# Mutations in an antibody Fv against a DUF1905 domain-containing protein

The target, a DUF1905 domain-containing protein from Chloroflexota: MSEPDNKVFDATVQKEGSFTFVAIPFSPREAWGAKPRYPVTGTINDIAVRGTLGALGKDYFLRLAAAWLRDSGIKPGEKVIVKLSLAEPRLSSSNQE

The starting Fv, with VH and VL each numbered sequentially: VH: EVQLVESGGGLVQPGGSLRLSCAASGFTVSTHFIHWVRQAPGKGLEWVASIFSLFGYTSYADSVKGRFTISADTSKNTAYLQMNSLRAEDTAVYYCARPNDDDPEIWNDNFFAYWGQGTLVTVSS VL: DIQMTQSPSSLSASVGDRVTITCRASQSIFDALAWYQQKPGSAPSLLIYSADTLQSGVPSRFSGSRSGTDFTLTISSLQPEDFATYYCQQGYDDIQLTFGQGTKVEIK

The two are predicted to dock like this:
């Protein structure tokens, strides 16, 4: 009983040019409450991932960095298992450490 | 290097139409938010419209909804603002802007890190 | 729409002064606030985002803070190049982004 906020879902890794992402099949607002942004941590196929969900009105996505994709070996078009939970807000590089 | 260059401003009569362009370089326009922000002479800033064309996403300020259309052409790496049924209160310098959203861990799509130089639209009889 | 009320509308200060500009949101926006500087004849430039995070390349004399729906931009020691108009902007409502009306800072 360690992660009541944890969301597990299947996704397909999508790519358009240099933009690689997975769609979020649930409402972060309903799952984690209304917030200005949703920083997340978790895994894709048991490989650690972090990011902040992108928003398009009511739809959300998690962008995957090129370096992360290279290191993970996960490829566009691949079906993956995603596990995400809400993370602490990101640290500012200019104000805090 | 990220650059945005607006063009297409000019003098137009009330009820007329005008299309503004935002030519982008240093990044692909379809995979970033592009925003239009305007500033009437001697006045403050007003957000007008946003697009994320990869996802077909657009949004508009209430003051322009139904009259303005934002779009993008990936082959020209350019965003557009089609302005119809222009009114005197649409007189402004129009800026296009983009967030600094290159880091997936730090997402700030609603804050405008890169701006063009602006193009003036004057709606006058 | 979320209204952003900025104060003062203008101020005059001397080089070296500590300058404080405030912005109040009409409802909770959490930390989803940015500050912009605009010099005459130029486009705005981003100073601070997420209420207190300095944009890359912005001098450390600029800082931001939040208390509830009240947000503050501080210039710790005003420089001649800081003569400008400053705007706050909420980014919480991604359907209707809104700016404060601006604060003109004049340097004597």
């Amino acid at each position: 009983m360690s992660e009541p906020d944890n969301k597990v879902f299947d996704a397909t890794v999508q790519k358009e040019g240099s933009f690689t992402f997975v769609a979020i099949p649930f409402s972060p607002r309903e799952a984690w409450g209304a917030k200005p942004r949703y920083p997340v941590t978790g895994t894709i196929n048991d490989i650690a991932v972090r990011g902040t969900l992108g928003a398009l009105g009511k739809d959300y996505f998690l962008r995957l960095a090129a370096a992360w994709l290279r290191d993970s070996g996960i490829k566009p078009g691949e079906k993956v298992i995603v596990k995400l939970s809400l993370a602490e807000p990101r640290l500012s590089s200019s104000n805090q450490e | 290097e990220v650059q945005l260059v607006e063009s297409g401003g000019g003098l137009v009569q009330p009820g007329g139409s005008l299309r503004l362009s935002c030519a982008a370089s240093g990044f692909t326009v379809s995979t970033h938010f592009i925003h239009w922000v305007r500033q009437a002479p001697g006045k403050g800033l007003e957000w007008v419209a946003s697009i994320f064309s990869l996802f077909g996403y657009t949004s508009y300020a209430d003051s322009v909804k139904g009259r303005f259309t934002i779009s993008a052409d990936t082959s020209k790496n350019t965003a557009y603002l089609q302005m119809n049924s222009l009114r005197a209160e649409d007189t402004a310098v129009y800026y296009c802007a983009r967030p600094n959203d290159d880091d997936p861990e730090i997402w700030n799509d609603n804050f405008f890190a890169y701006w063009g130089q602006g193009t003036l639209v004057t709606v006058s009889s | 729409d979320i209204q952003m009320t900025q104060s003062p509308s203008s101020l005059s200060a001397s080089v070296g002064d500590r300058v404080t500009i405030t912005c109040r949101a009409s409802q909770s926006i959490f930390d989803a606030l940015a500050w912009y500087q605009q010099k005459p004849g130029s486009a705005p430039s981003l100073l601070i985002y997420s209420a207190d995070t300095l944009q890359s390349g912005v001098p450390s004399r600029f800082s931001g803070s939040r208390s509830g729906t009240d947000f503050t931009l501080t210039i710790s020691s005003l420089q001649p190049e800081d003569f400008a108009t400053y705007y706050c902007q909420q980014g919480y409502d991604d359907i209707q982004l809104t700016f404060g009306q601006g604060t003109k800072v004049e340097i004597k």

All structures and binding outcomes here were computed, not measured.

## VL Asp52→Glu

VL Asp52→Glu left predicted binding essentially unchanged, so the starting design remained the incumbent. In CDR-L2, the aspartate had only grazed target Asn95 and Gln96, and the longer glutamate found no lasting partner.

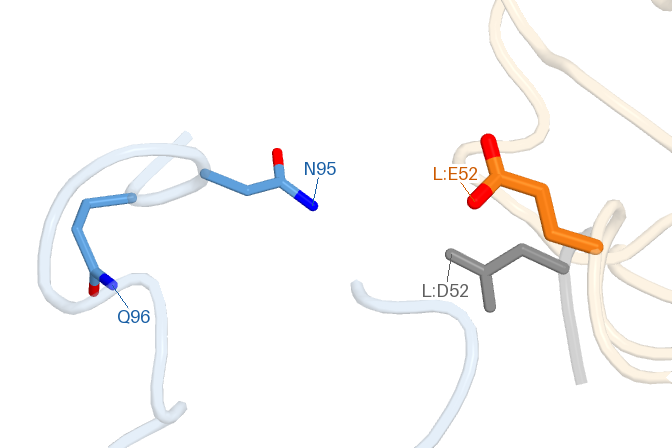
VL Asp52→Glu near target Asn95 and Gln96, with the old side chain gray, the new one orange and target residues blue. These views use one predicted model apiece and draw its polar contacts as dashes; the discussion ignores those that don't recur across predictions.

## VH Pro104→Arg/Glu105→Asp

The VH Pro104→Arg/Glu105→Asp variant was predicted to bind far more weakly. Both original CDR-H3 residues had made backbone hydrogen bonds to target Thr52, with the proline also against target Arg63 and Ala65. Proline's rigidity may have supported this pairing, but the variant could not be placed reliably, and neither mutation was tested alone.

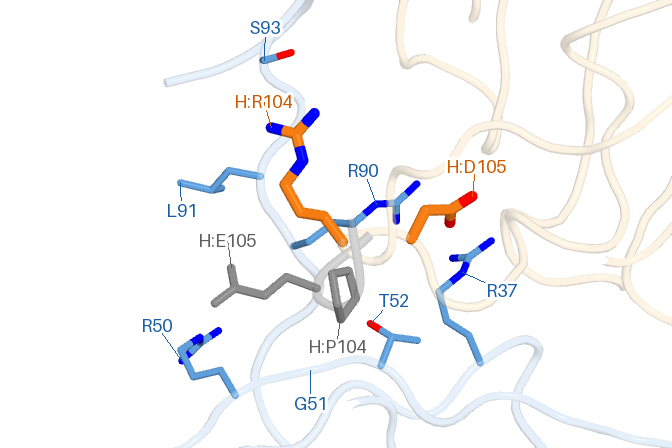
VH Pro104→Arg/Glu105→Asp overlaid on the earlier pose, near target Arg50, Gly51 and Thr52.

## VL Ser50→His/Asp52→Asn

With VL Ser50→His/Asp52→Asn, the Fv was predicted to bind more tightly and became the incumbent. In CDR-L2, serine's hydrogen bond to target Arg37 gave way to a histidine ring lying against that arginine. The asparagine made no persistent contact, which suggests that histidine mattered more, although its effect was not isolated.

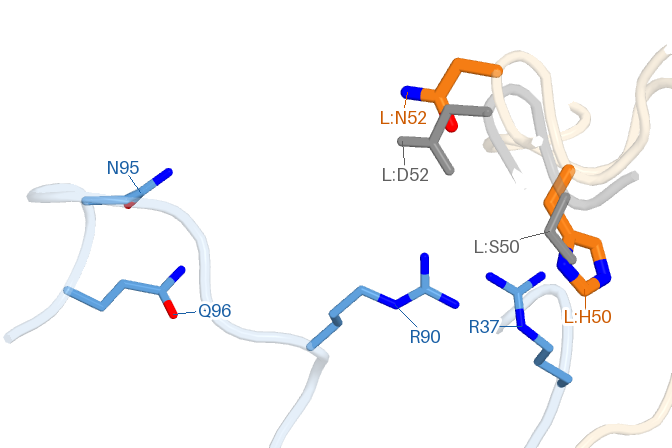
VL Ser50→His/Asp52→Asn with target Arg37, Arg90, Asn95 and Gln96.

## VL Asp31→Tyr

Predicted binding weakened with VL Asp31→Tyr. This CDR-L1 position traded a salt bridge to target Arg37 for contact with target Pro36, apparently a poor exchange. VL His50 also lost its contact with target Arg37, as did VL Phe30 with target Lys35.

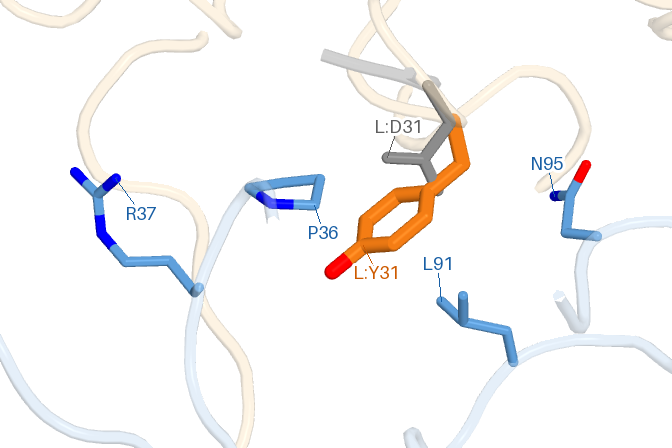
VL Asp31→Tyr beside target Pro36 and Arg37.

## VL Asp31→Glu

VL Asp31→Glu gave an Fv predicted to bind much more weakly. The salt bridge to target Arg37 survived, while VH Phe55 lost contact with target Phe61. The extra methylene may have shifted the Fv, but the contacts did not fully explain so large a penalty.

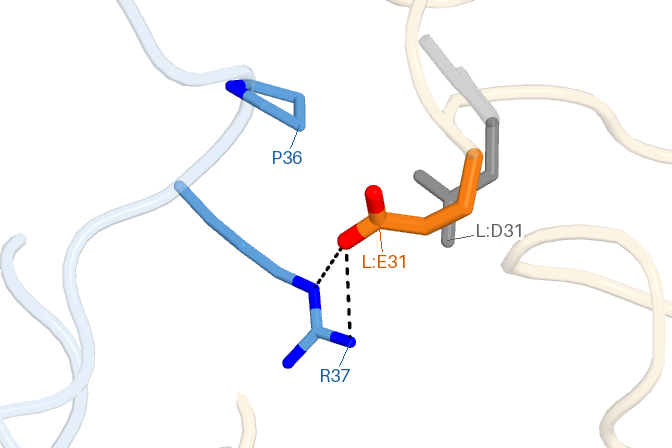
VL Asp31→Glu beside target Pro36 and Arg37.

## VL Phe30→Leu/Tyr92→Ile

Together, VL Phe30→Leu/Tyr92→Ile greatly weakened predicted binding. The CDR-L1 leucine still met target Lys35 and Pro36 but missed Ala34. The CDR-L3 isoleucine lost tyrosine's hydrogen bond to target Arg29 and only brushed Pro36. A new hydrogen bond from VL Asp94 to the target Gly57 backbone evidently did not compensate.

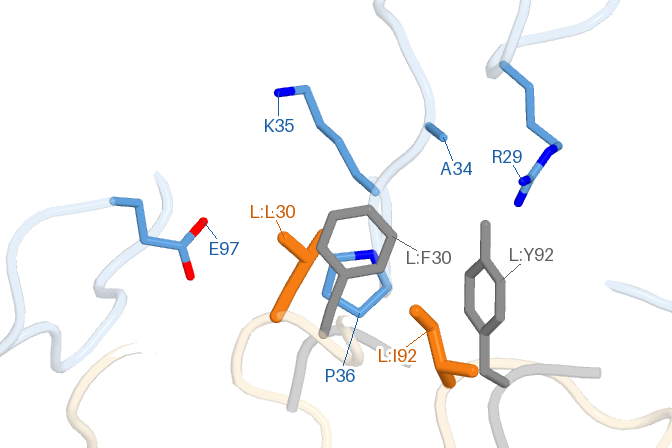
VL Phe30→Leu/Tyr92→Ile with target Arg29, Ala34, Lys35 and Pro36.

## VH Phe52→Trp/VL Asp31→Leu

The VH Phe52→Trp/VL Asp31→Leu variant was predicted to bind far more weakly. The CDR-H2 phenylalanine had rested against target Phe19 and Leu56, where tryptophan may have been too bulky, and leucine could not replace aspartate's salt bridge to target Arg37. Without a dependable model of the complex, either explanation remained tentative.

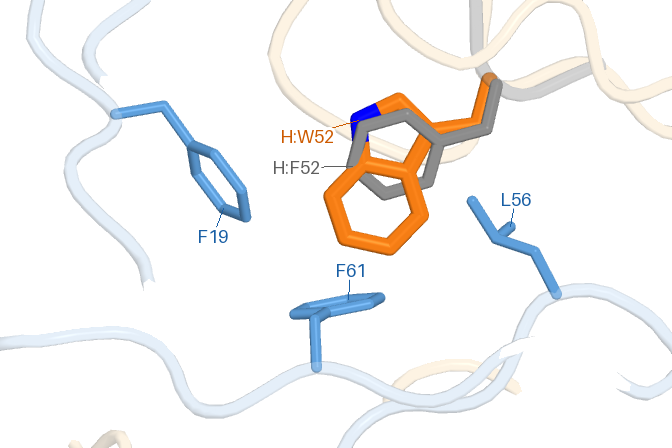
VH Phe52→Trp with target Phe19, Leu56 and Phe61.

## VH Leu54→Ile

VH Leu54→Ile tightened predicted binding and was carried forward. Both isomers contacted target Glu16 and Phe19 from CDR-H2, so the contacts did not explain the gain. Branching closer to the backbone may have suited this strand surface better.

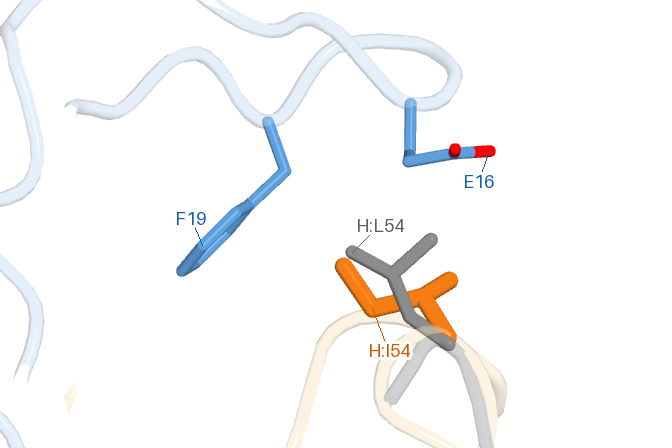
VH Leu54→Ile beside target Glu16 and Phe19.

## VH Asp101→Tyr/Glu105→Gly

Much weaker binding was predicted for VH Asp101→Tyr/Glu105→Gly. In the incumbent's CDR-H3, the aspartate scarcely reached target Arg63, whereas the glutamate formed salt bridges with target Arg50 and Arg90. Glycine would remove these and might loosen the loop, but the variant's placement was uncertain, and the tyrosine could also have contributed.

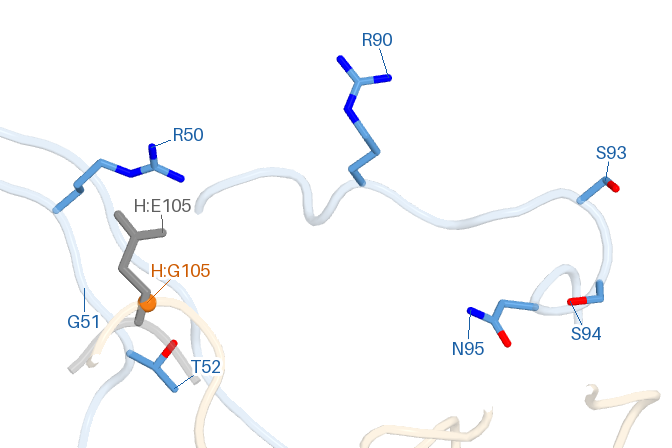
VH Glu105→Gly with target Arg50, Gly51, Thr52 and Arg90.

## VH Tyr57→Val

After VH Tyr57→Val, the Fv was predicted to bind far more weakly. The CDR-H2 tyrosine had covered target Leu56 and Gly57, while valine reached only Leu56. Glycine leaves its backbone exposed, and a flat ring probably covered it better than a short, branched side chain could.

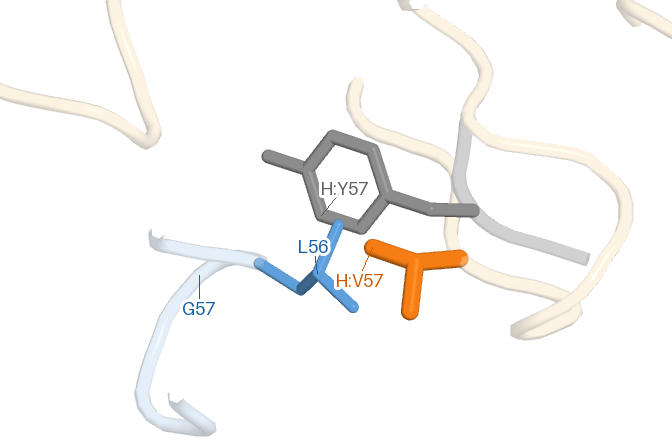
VH Tyr57→Val beside target Leu56 and Gly57.

## VL Asp94→Asn

The VL Asp94→Asn variant was predicted to bind more tightly and replaced the incumbent. Where the CDR-L3 aspartate had skimmed target Ala55 and Gly57, asparagine settled against both and hydrogen-bonded to the Gly57 backbone and target Tyr60. An amide can donate hydrogen bonds, unlike a carboxylate, which plausibly suited this site. VL Ile95 also gained contact with target Gly57, and VL His50 a hydrogen bond to target Arg37.

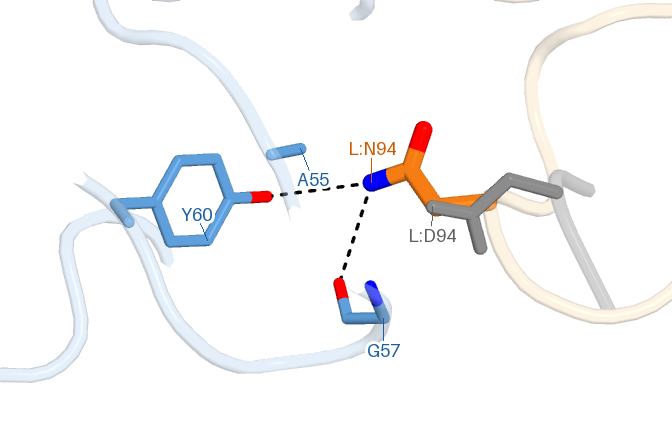
VL Asp94→Asn with target Ala55, Gly57 and Tyr60.

## VH Ile106→Val

VH Ile106→Val made no appreciable difference to predicted binding and was not retained. Either CDR-H3 residue had only marginal contact with target Thr52, so the deleted methyl group probably contributed little.

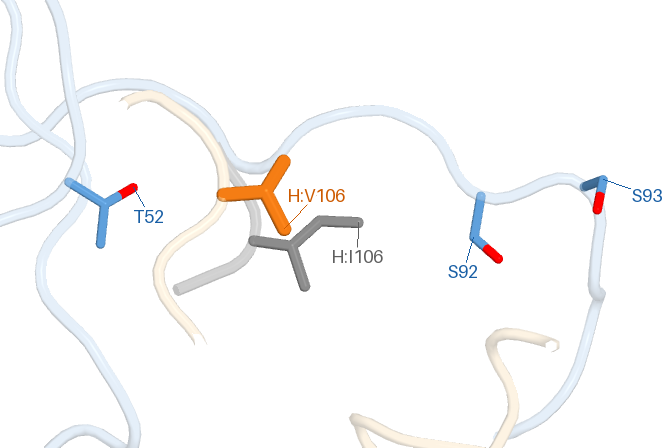
VH Ile106→Val near target Thr52, Ser92 and Ser93.

## VH Phe55→Ile

Predicted binding fell sharply with VH Phe55→Ile. From CDR-H2, phenylalanine had spanned a hydrophobic patch of target Phe19, Phe21, Leu56 and Phe61. Isoleucine missed Phe61, and VH Thr31 parted from target Phe19. VH Tyr57 gained a hydrogen bond to the target Gly57 backbone, but full coverage of the patch seemed to matter more.

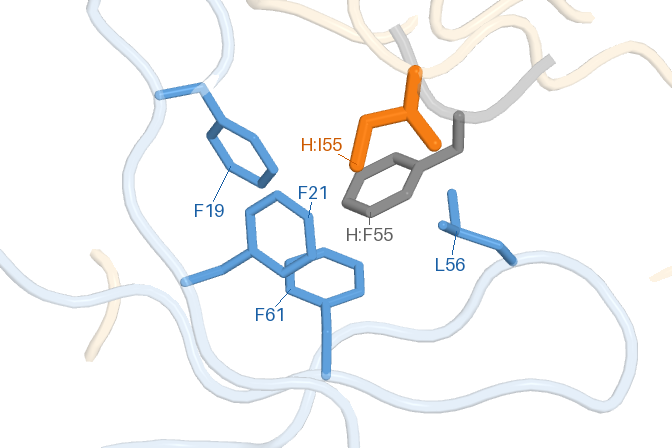
VH Phe55→Ile with target Phe19, Phe21, Leu56 and Phe61.

## VL Phe30→Leu

Carrying VL Phe30→Leu as its only new mutation, the Fv was predicted to bind much more weakly. Leucine again kept target Lys35 and Pro36 but lost Ala34, suggesting that this target loop needed the breadth of an aromatic ring.

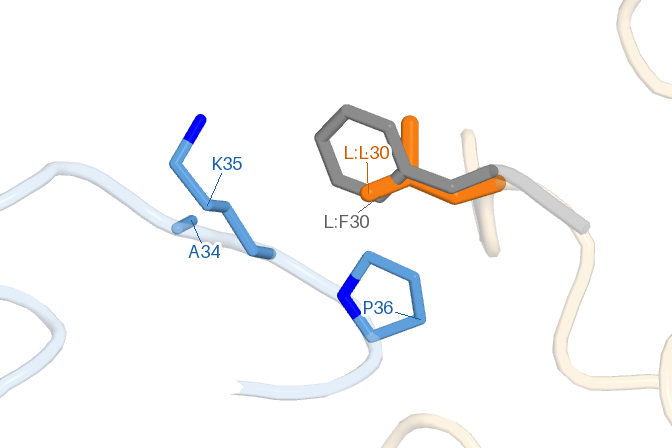
VL Phe30→Leu beside target Ala34, Lys35 and Pro36.

## VH Tyr57→Arg/VL Ala32→Val

VH Tyr57→Arg/VL Ala32→Val caused a large drop in predicted binding. Arginine gave up target Gly57 for a salt bridge with target Asp59, and the CDR-L1 valine made firmer contact with target Pro36. Meanwhile, VH Phe52 and Phe55 both lost target Leu56, and VH Glu105 lost its bridge to target Arg90. Either mutation may have disturbed the wider fit.

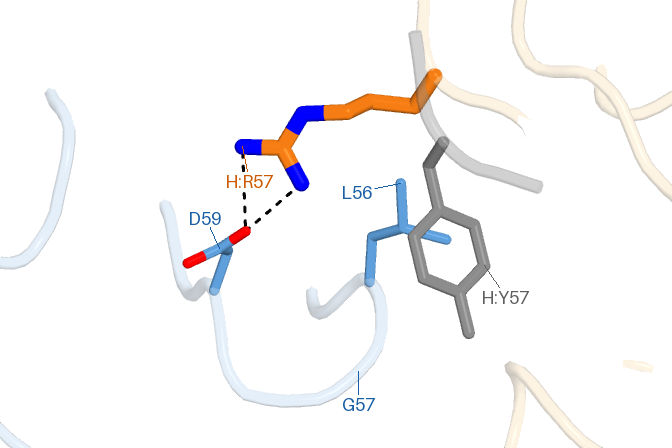
VH Tyr57→Arg with target Leu56, Gly57 and Asp59.

## VH Glu105→Trp

The VH Glu105→Trp variant was predicted to bind about as tightly as the incumbent, which was kept. Tryptophan exchanged the salt bridges to target Arg50 and Arg90 for packing against target Pro39, Arg50 and Ala87, while the backbone hydrogen bond to target Thr52 persisted. The added packing apparently made up for the lost charge.

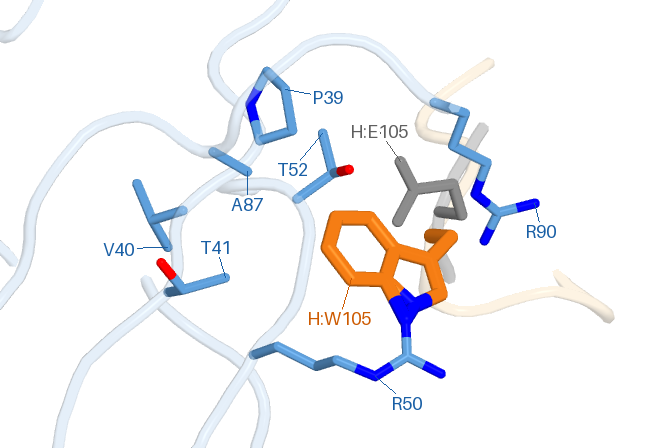
VH Glu105→Trp with target Pro39, Arg50, Thr52, Ala87 and Arg90.

## VH Ile54→Gly/Asp103→Leu

For VH Ile54→Gly/Asp103→Leu, the prediction was far weaker binding. Glycine lost target Phe19 and hardly reached Glu16, while CDR-H3 position 103 had no stable partner before or after. Elsewhere, VL gained packing against target Arg29 and Lys58, and VH Glu105 lost its bridge to target Arg90. The missing isoleucine was the likelier cause, though it was not tested separately.

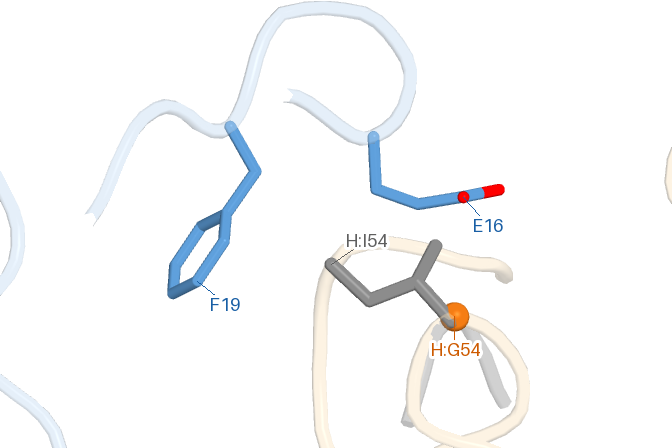
VH Ile54→Gly beside target Glu16 and Phe19.

## VL Tyr92→Ile

With VL Tyr92→Ile alone, the Fv was predicted to bind more weakly. Isoleucine kept contact with target Pro36 but had no hydroxyl to bond with target Arg29. Nearby, VL Asn94 gained a hydrogen bond to the target Ala55 backbone but lost its packing against target Gly57 and its bond to Tyr60, suggesting that tyrosine also helped position CDR-L3.

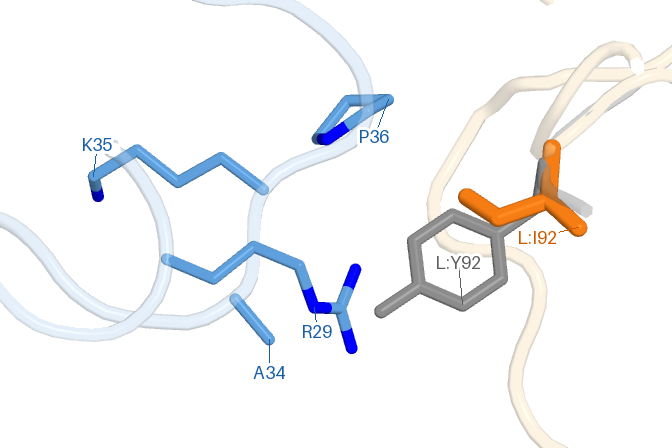
VL Tyr92→Ile with target Arg29, Ala34, Lys35 and Pro36.

## VH Leu54→Ile with VL Ser50→His/Asp52→Asn/Asp94→Asn

The best design combined these four mutations and was predicted to bind far more tightly than the starting Fv, with a confidently modelled interface.

Its sequence: VH: EVQLVESGGGLVQPGGSLRLSCAASGFTVSTHFIHWVRQAPGKGLEWVASIFSIFGYTSYADSVKGRFTISADTSKNTAYLQMNSLRAEDTAVYYCARPNDDDPEIWNDNFFAYWGQGTLVTVSS VL: DIQMTQSPSSLSASVGDRVTITCRASQSIFDALAWYQQKPGSAPSLLIYHANTLQSGVPSRFSGSRSGTDFTLTISSLQPEDFATYYCQQGYDNIQLTFGQGTKVEIK

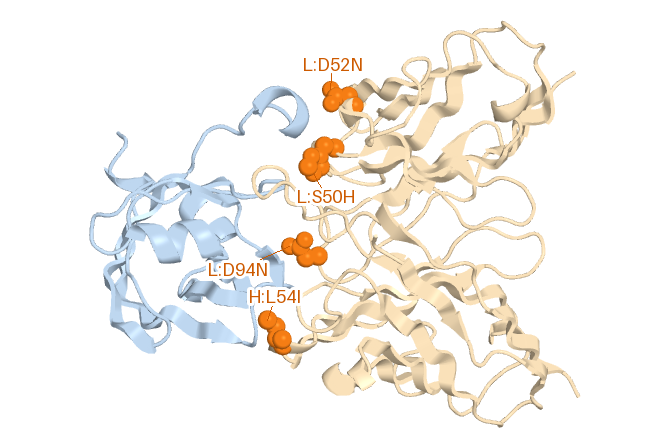
The final complex, with the target pale blue, the Fv pale orange and the mutated side chains as orange spheres.

The predictions favored broad hydrophobic coverage of the target's Phe19, Phe21, Leu56, Gly57 and Phe61. CDR-H2 supplied most of it, with aromatic rings at VH 52, 55 and 57 and isoleucine at VH 54, supported by VH Thr31 and Phe33. In CDR-H3, VH Pro104 and Glu105 made backbone hydrogen bonds to target Thr52, with VH Trp107 packed alongside. VH 105 accepted either glutamate or tryptophan.

Along the target's stretch from Arg29 to Arg37, the preferred residues were VL Phe30 and Tyr92 for their rings and the tyrosine's hydroxyl, and VL Asp31 as a short acid, with VL His50 also engaging target Arg37. A neutral amide at VL 94 suited target Gly57 and Tyr60.

The predictions argued against replacing the contacting aromatics with smaller aliphatic residues, or lengthening or neutralizing VL Asp31. Paired mutations also cautioned against glycine at VH 54 or 105, and against gaining a salt bridge at the expense of the established hydrophobic fit.